Mutating a nanobody against UPF0102 protein COU86_00570

The target is UPF0102 protein COU86_00570 from Candidatus Roizmanbacteria, possibly a single domain of it: MGKNNLVTGKIGENLSASYLIDHGFEIINRNFYSRWGEIDLIAKKDNKVYFFEVKTRIGTDKGQPYEAVNYYKLIGLKRAINYYLLKNKLNDCKLSLEIISVELNSDKSLKKLKIYQGPEMR

The starting nanobody, numbered sequentially along its chain, is: QVQLQESGGGLVQAGGSLRLSCAASGSISSSDMMGWYRQAPGKQREFVAISDDKYTVYAGSVKGRFTISRDNAKNTVYLQMNSLEPEDTAVYYCNVLINIQKYWGQGTQVTVSA

Backbone model:
Amino acid sequence: MGKNNLVTGKIGENLSASYLIDHGFEIINRNFYSRWGEIDLIAKKDNKVYFFEVKTRIGTDKGQPYEAVNYYKLIGLKRAINYYLLKNKLNDCKLSLEIISVELNSDKSLKKLKIYQGPEMR
Amino acid sequence: QVQLQESGGGLVQAGGSLRLSCAASGSISSSDMMGWYRQAPGKQREFVAISDDKYTVYAGSVKGRFTISRDNAKNTVYLQMNSLEPEDTAVYYCNVLINIQKYWGQGTQVTVSA
Repeated sequence: MGKNNLVTGKIGENLSASYLIDHGFEIINRNFYSRWGEIDLIAKKDNKVYFFEVKTRIGTDKGQPYEAVNYYKLIGLKRAINYYLLKNKLNDCKLSLEIISVELNSDKSLKKLKIYQGPEMR
Repeated sequence: QVQLQESGGGLVQAGGSLRLSCAASGSISSSDMMGWYRQAPGKQREFVAISDDKYTVYAGSVKGRFTISRDNAKNTVYLQMNSLEPEDTAVYYCNVLINIQKYWGQGTQVTVSA
């Protein structure tokens, strides 16, 4: 993977945080690390806790590698989310896992930012 | 606490240039994302340009005409606006995102006449 994708992920995360704040979310944590994985952004809105995974892409080539990486990441992410909820005494709150897709053109101008419903958390 | 103050707005004819400045008071790291947004009458505030210590991102409508830059010694961010068009008319706002908090300036009016 290129270092370009990693650095692009950082600016995509900041764009996502800015977008969430502008749309009424209160961000309560970023880059929450645990031994089970990392949660990119955690926010509250309308008495609900949201966990966001940020995906940033440059250009239009067939991207892809969604299923294998996402599957194992999702297992860790669910464990990290449960840990976060326990640590912060949020076990009774409504919650959602969502994906923020940030697309940049090759010249790094913003092409699209969109939020998708993630897997059901139960 | 961070406070932001914009300056440099005004009236300019199409094709002209303006340079906006935004001075920040308080603690801002060079790695914090600073930027410019704008709001035209009757429209939602829209992204114009942002920068941190490594990368700059522009809205497509201003790429090639606007340049964001920073002077970290002065805690100041600038927006150089060239080839201005009437549709660039708006109140321009400076902001900074520090971790989970976003701070805004009061805005400066830019008016581009035909």

All structures and binding outcomes here are computed predictions, with no experiment behind them.

Step 1 mutates Ile100 to Phe in the binder's CDR3, and predicted affinity falls sharply. In the starting design, which is the first baseline, Ile100 rests against the target's Ile27 and Arg30. The mutant cannot be placed reliably on the target, so its contacts are unknown. A flat, rigid ring may not fit where the compact isoleucine does.

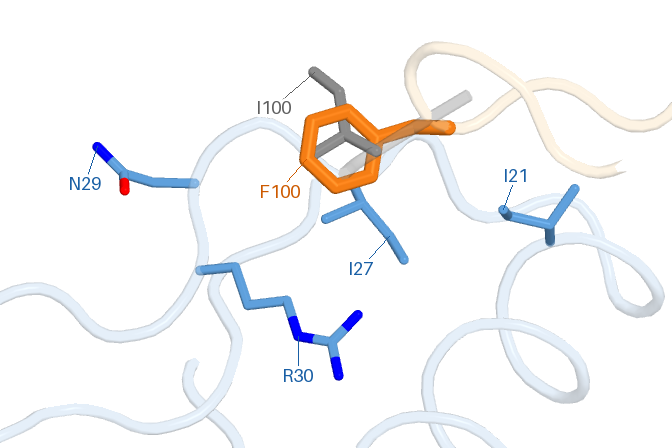
Ile100 to Phe near the target's Ile27 and Arg30, with the old side chain gray, the new one orange and target residues blue. Each close-up shows one of several predicted models, with close polar atoms joined by dashes; the text follows the consensus of the predictions, so the two can differ.

Step 2 changes Val57 to Phe in CDR2, which is expected to hurt binding. Val57 nestles among the target's Ile11, Ser109 and Leu110, between a helix and a loop. No dependable binding position emerges with phenylalanine, which may be too bulky for that space.

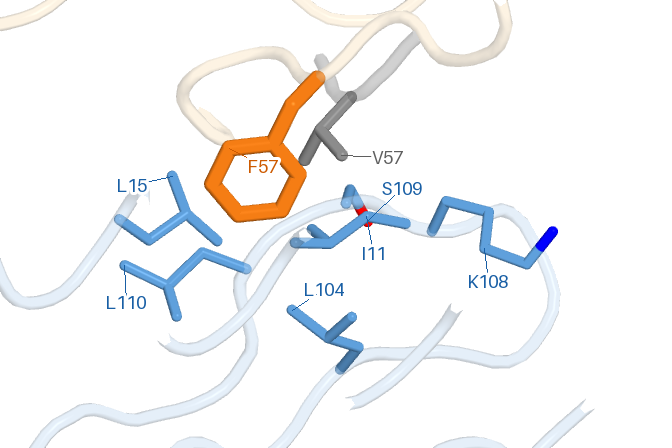
Val57 to Phe, with target residues Ile11, Ser109 and Leu110.

Step 3 takes Leu97 to Val in CDR3. Predicted affinity drops steeply. Leu97 lies against Asn14 on the target's helix, and the mutant's placement is uncertain. Valine is shorter and branches closer to the backbone, so it may not reproduce leucine's fit.

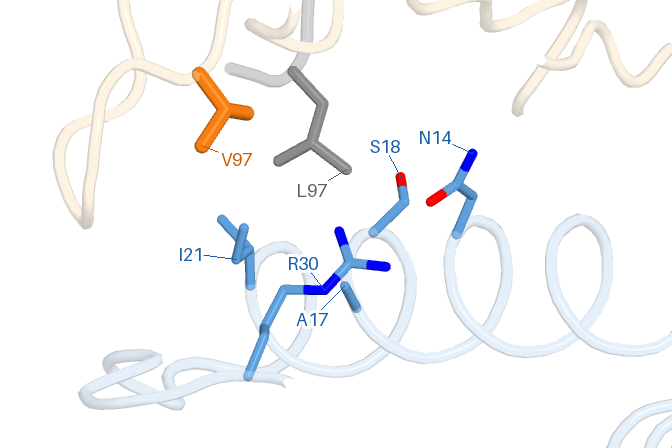
Leu97 to Val beside the target's Asn14, Ala17 and Ser18.

In step 4, Ile100 to Trp lowers predicted affinity, though less severely than phenylalanine does. Again, no trustworthy complex replaces the one in which isoleucine meets the target's Ile27 and Arg30. Aromatic rings seem unsuited here, but the contacts do not explain why the larger ring costs less.

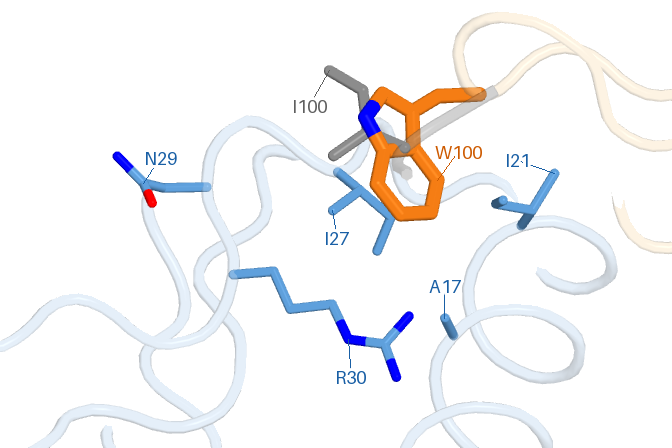
Ile100 to Trp, with the target's Ile21, Ile27 and Arg30.

Step 5 mutates Tyr58 to Gln in CDR2, and predicted affinity rises. The backbone hydrogen bond from this position to the target's Leu110 survives, since it needs no particular side chain. Glutamine adds contact with the target's Ser109, while the binder's framework residue Phe47 now reaches the target's Leu15. A slimmer, flexible side chain may let this edge of the binder settle better. Gln58 enters the baseline.

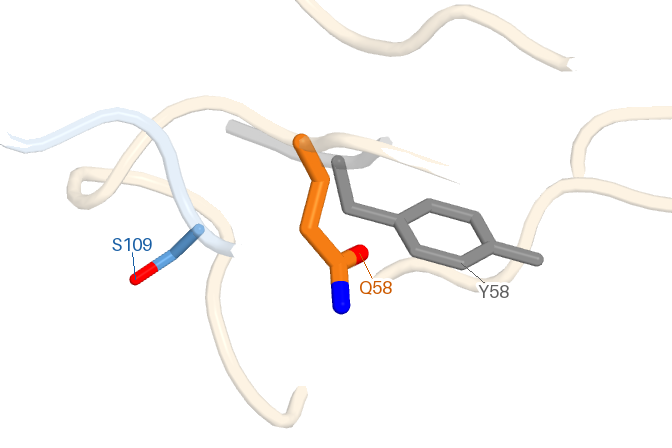
Tyr58 to Gln next to the target's Ser109.

Step 6, Tyr55 to Glu in CDR2, is expected to help. The tyrosine lies against the target's Val7 and Ile11. Glutamate keeps the Ile11 contact, gives up Val7 and forms a salt bridge with the target's Lys108. The charge pairing plausibly outweighs both that loss and the disappearance of the binder's Gln58 contact with Ser109. Glu55 is carried forward.

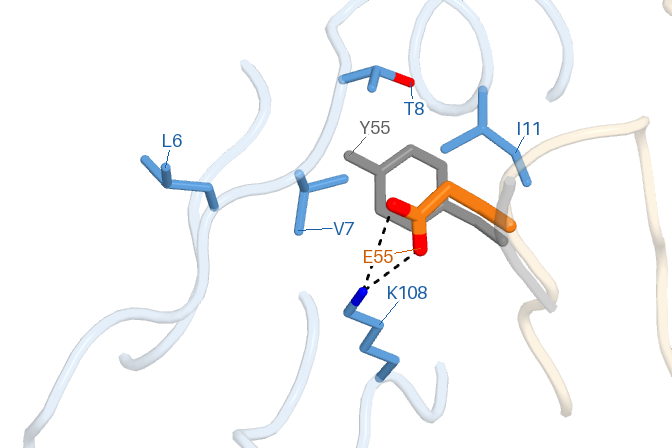
Tyr55 to Glu among the target's Val7, Ile11 and Lys108.

Step 7 changes Lys102 to Gly in CDR3, with a large fall in predicted affinity. The lysine runs along the target's Ser18 and Ile21, hydrogen bonds to Ser18 and makes a salt bridge with Asp22. Glycine has no side chain to do any of this and may also loosen the loop. The mutant has no well-defined position on the target.

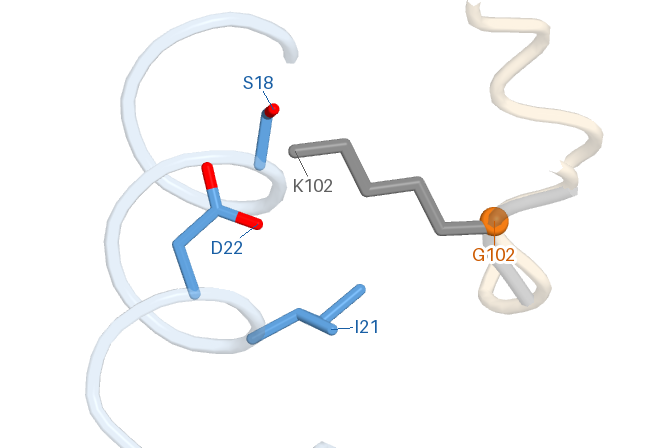
Lys102 to Gly, laid onto the earlier design's pose, with the target's Ser18, Ile21 and Asp22.

Step 8 repeats Leu97 to Val, now alongside Gln58 and Glu55. Predicted affinity again falls heavily. Leucine's contact with the target's Asn14 gives way to an uncertain binding mode, so the CDR2 gains evidently do not compensate for this mutation.

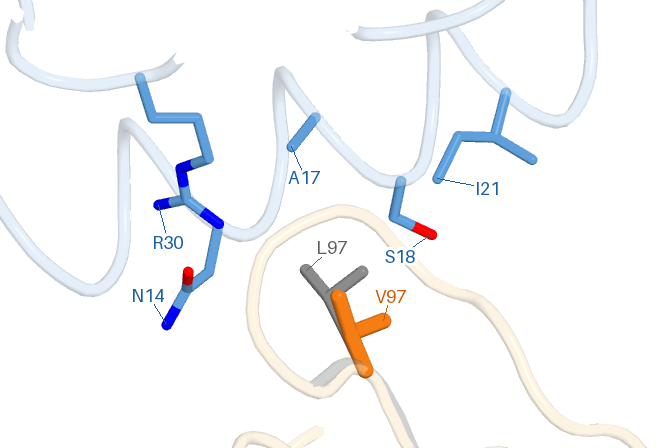
Leu97 to Val, overlaid on the earlier design's pose, near the target's Asn14 and Ser18.

Step 9 takes Thr56 to Asn in CDR2, which is expected to hurt badly. Threonine only grazes the target's Ile11 and Lys108, and asparagine retains just the faint touch on Lys108. So small a contact change does not explain the result. Threonine may instead help shape the segment that presents the binder's Glu55 and Val57.

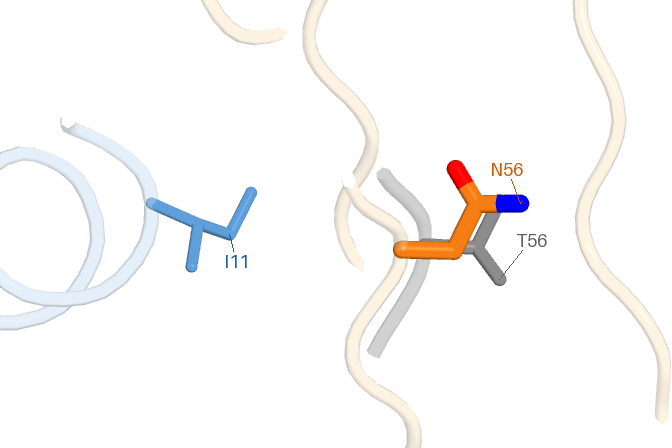
Thr56 to Asn near the target's Ile11.

In step 10, Ile100 to Met in CDR3 sends predicted affinity far below the baseline. Where isoleucine meets the target's Ile27 and Arg30, methionine yields no credible arrangement. It is hydrophobic too, but longer and unbranched, which suggests that shape matters more here than oiliness.

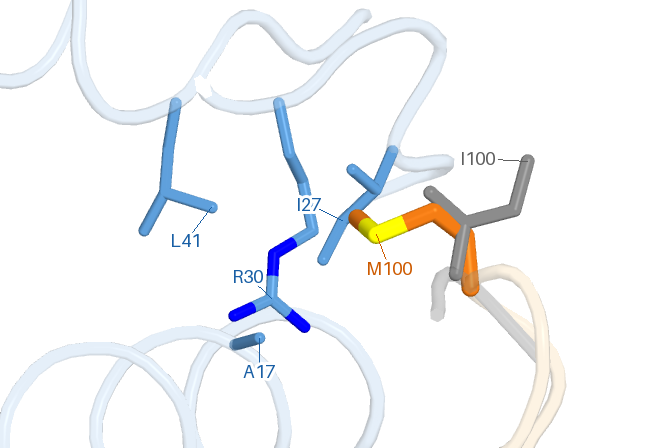
Ile100 to Met, set on the earlier design's pose, with the target's Ile27, Arg30 and Leu41.

Step 11 mutates Leu97 to Ile, and the predicted loss of affinity is large. The contact with the target's Asn14 cannot be followed in the poorly determined complex. Isoleucine matches leucine's size, so volume is apparently not enough. Like valine, it branches at the first side-chain carbon, which may spoil the fit.

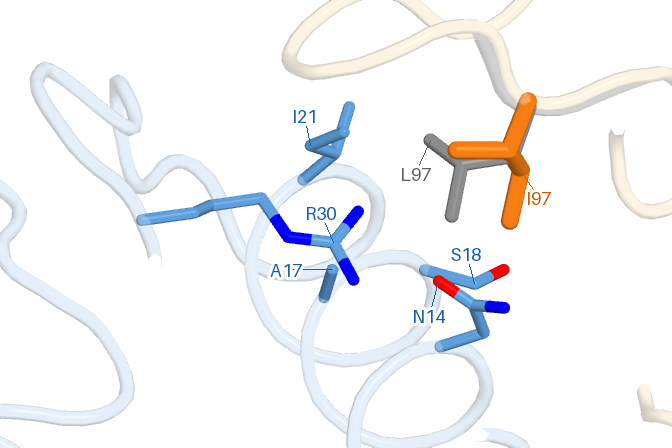
Leu97 to Ile, with the target's Asn14, Ala17 and Ser18.

Step 12 changes Thr56 to Pro in CDR2. Predicted affinity falls a long way. Threonine's light brushes with the target's Ile11 and Lys108 offer little explanation, and the mutant's position is unresolved. Proline restricts the backbone and removes its amide hydrogen, so a structural role for Thr56 would fit both mutations here.

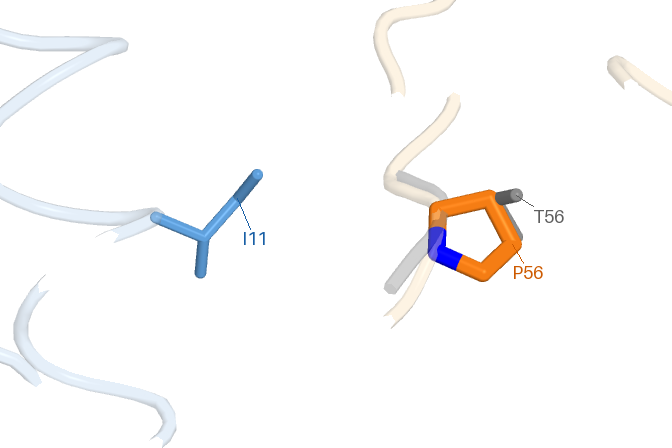
Thr56 to Pro beside the target's Ile11.

Step 13, Leu97 to Asn, is expected to hurt greatly. Asparagine branches where leucine does and could in principle hydrogen bond with the target's Asn14, yet no reliable complex is obtained. With the valine and isoleucine results, this suggests that the position needs both leucine's shape and its nonpolar surface.

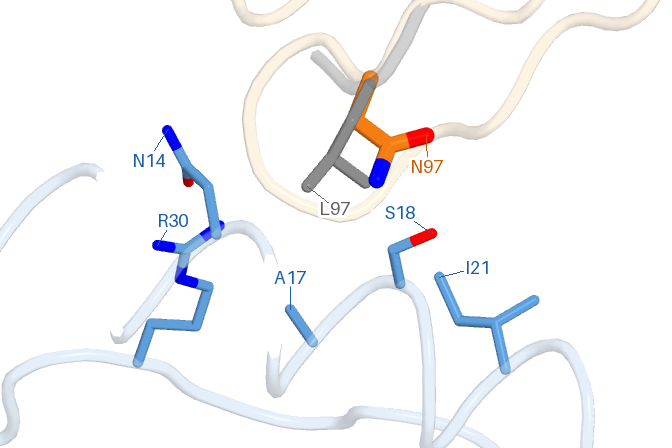
Leu97 to Asn, superimposed on the earlier design's pose, near the target's Asn14 and Ser18.

Step 14 takes Ser31 to Tyr in CDR1, and predicted affinity is essentially unchanged. Serine hydrogen bonds to the target's Lys10, whereas tyrosine only skims it. That bond may be worth little, as is common for polar contacts that compete with water. The baseline keeps Ser31.

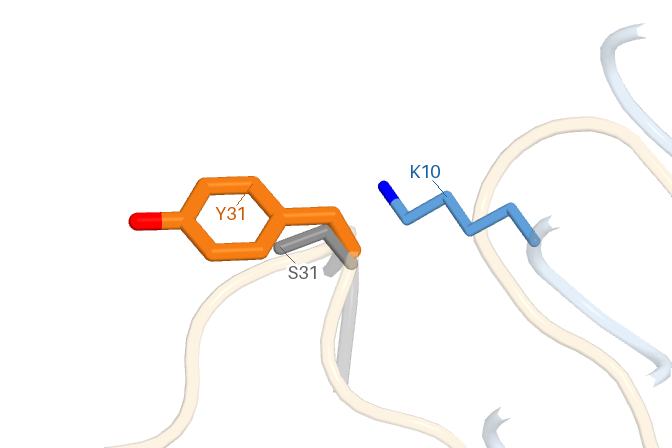
Ser31 to Tyr next to the target's Lys10.

Step 15 mutates Ile100 to Leu, and predicted affinity plunges. Isoleucine's seat against the target's Ile27 and Arg30 has no clear counterpart in the mutant, whose placement is doubtful. These side chains differ only in where they branch, pointing to a preference for a branch next to the backbone, the reverse of the binder's position 97.

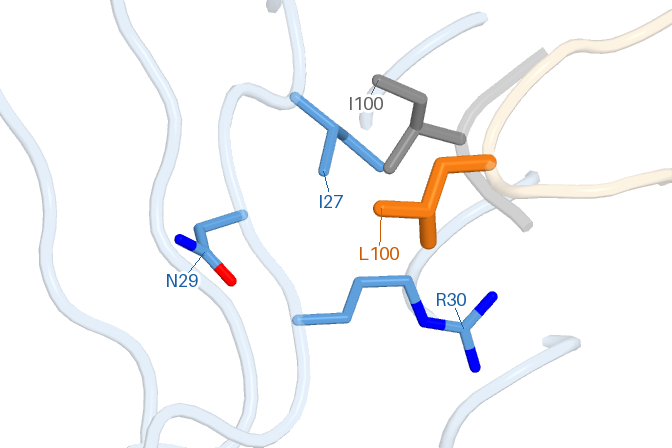
Ile100 to Leu, laid onto the earlier design's pose, with the target's Ile27, Asn29 and Arg30.

In step 16, Ile100 to Thr raises predicted affinity. Threonine keeps the contacts with the target's Ile27 and Arg30, and elsewhere the binder's Glu55 gains a hydrogen bond to the backbone of the target's Thr8. Threonine shares isoleucine's early branch, which Phe, Trp, Met and Leu all lack. Its smaller size and hydroxyl may also suit a site bordered by arginine. Thr100 joins the baseline.

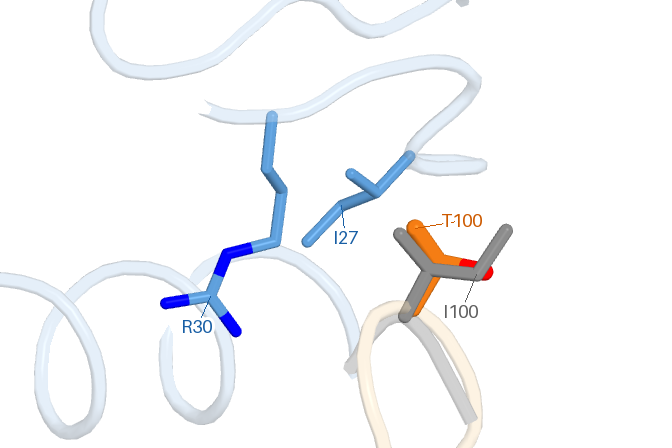
Ile100 to Thr against the target's Ile27 and Arg30.

Step 17 changes Asp52 to Ile in CDR2, which is expected to help. Aspartate makes only glancing contact with the target's Lys10, Ile11 and Asn14, while isoleucine sits firmly against Lys10 and Asn14. The binder's Asp53 now forms a salt bridge with Lys10, and its Met33 reaches the target's Leu15. In exchange, the binder's Ile50, Glu55 and Val57 lose their contacts with the target's Ile11, Thr8 and Leu104, respectively. A nonpolar side chain probably covers this part of the helix better, leaving its neighbor to pair with the lysine. Ile52 is kept.

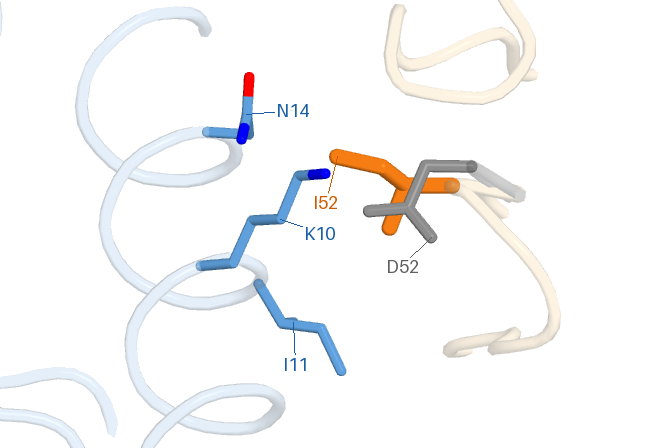
Asp52 to Ile, with the target's Lys10, Ile11 and Asn14.

Step 18 takes Met33 to Gln in CDR1, and predicted affinity falls sharply. Methionine lies against the target's Asn14 and Leu15. Glutamine instead hydrogen bonds to Asn14 and Ser18, and the binder's Ile52 gains contact with the target's Ile11, but Lys102 loses its own hydrogen bond to Ser18. The new bonds probably do not repay the lost nonpolar contact and the cost of stripping water from an amide. Met33 stays.

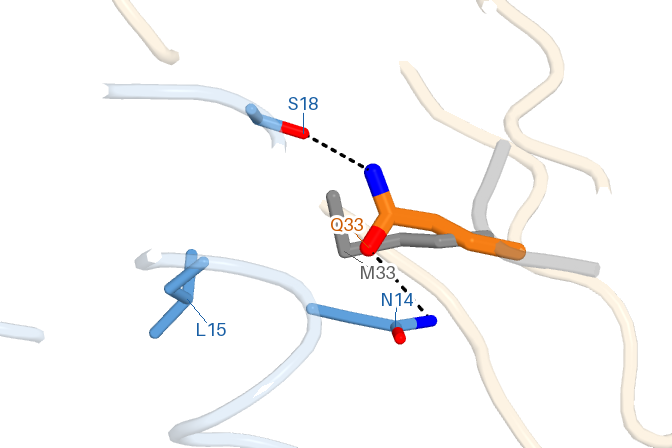
Met33 to Gln beside the target's Asn14, Leu15 and Ser18.

The best design is the baseline from step 17, carrying Asp52 to Ile, Tyr55 to Glu, Tyr58 to Gln and Ile100 to Thr. Its interface is modelled with confidence, and its predicted affinity is far above that of the start.

Its sequence is: QVQLQESGGGLVQAGGSLRLSCAASGSISSSDMMGWYRQAPGKQREFVAISIDKETVQAGSVKGRFTISRDNAKNTVYLQMNSLEPEDTAVYYCNVLINTQKYWGQGTQVTVSA

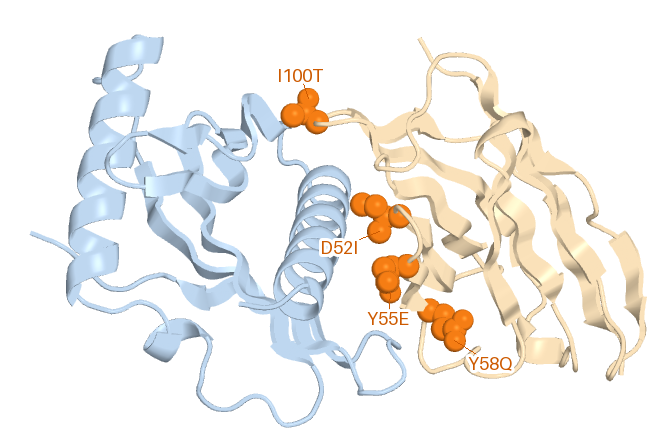
The final complex, with the target pale blue, the binder pale orange and the side chains that differ from the start as orange spheres.

The predictions favor a binder that covers the target's helix from Val7 to Asp22 with well-fitted nonpolar side chains, even over polar Asn14. Ile52, Met33 and Leu97 of the binder all meet that residue. Charges that complement the target are favored around this patch: Lys102 for the target's Asp22, Glu55 for its Lys108 and, though not mutated here, Asp53 for its Lys10.

At the target's Asp107 to Leu110 loop, the favored arrangement is a compact valine at binder position 57 and glutamine at 58, with a backbone hydrogen bond to Leu110. Against the target's Ile27 and Arg30, position 100 does best with a small side chain branched next to the backbone, threonine ahead of isoleucine. The binder's Tyr37, Phe47, Lys63 and Asn99 also make contacts, but their importance is untested.

The predictions argue against aromatic rings at binder positions 57 and 100, Leu or Met at 100, Val, Ile or Asn at 97, glutamine at 33 and removal of the Lys102 side chain. They also favor keeping Thr56 despite its slight contact, while position 31 accepts either serine or tyrosine. On this target, similar chemistry or an extra hydrogen bond is not by itself enough to preserve predicted affinity.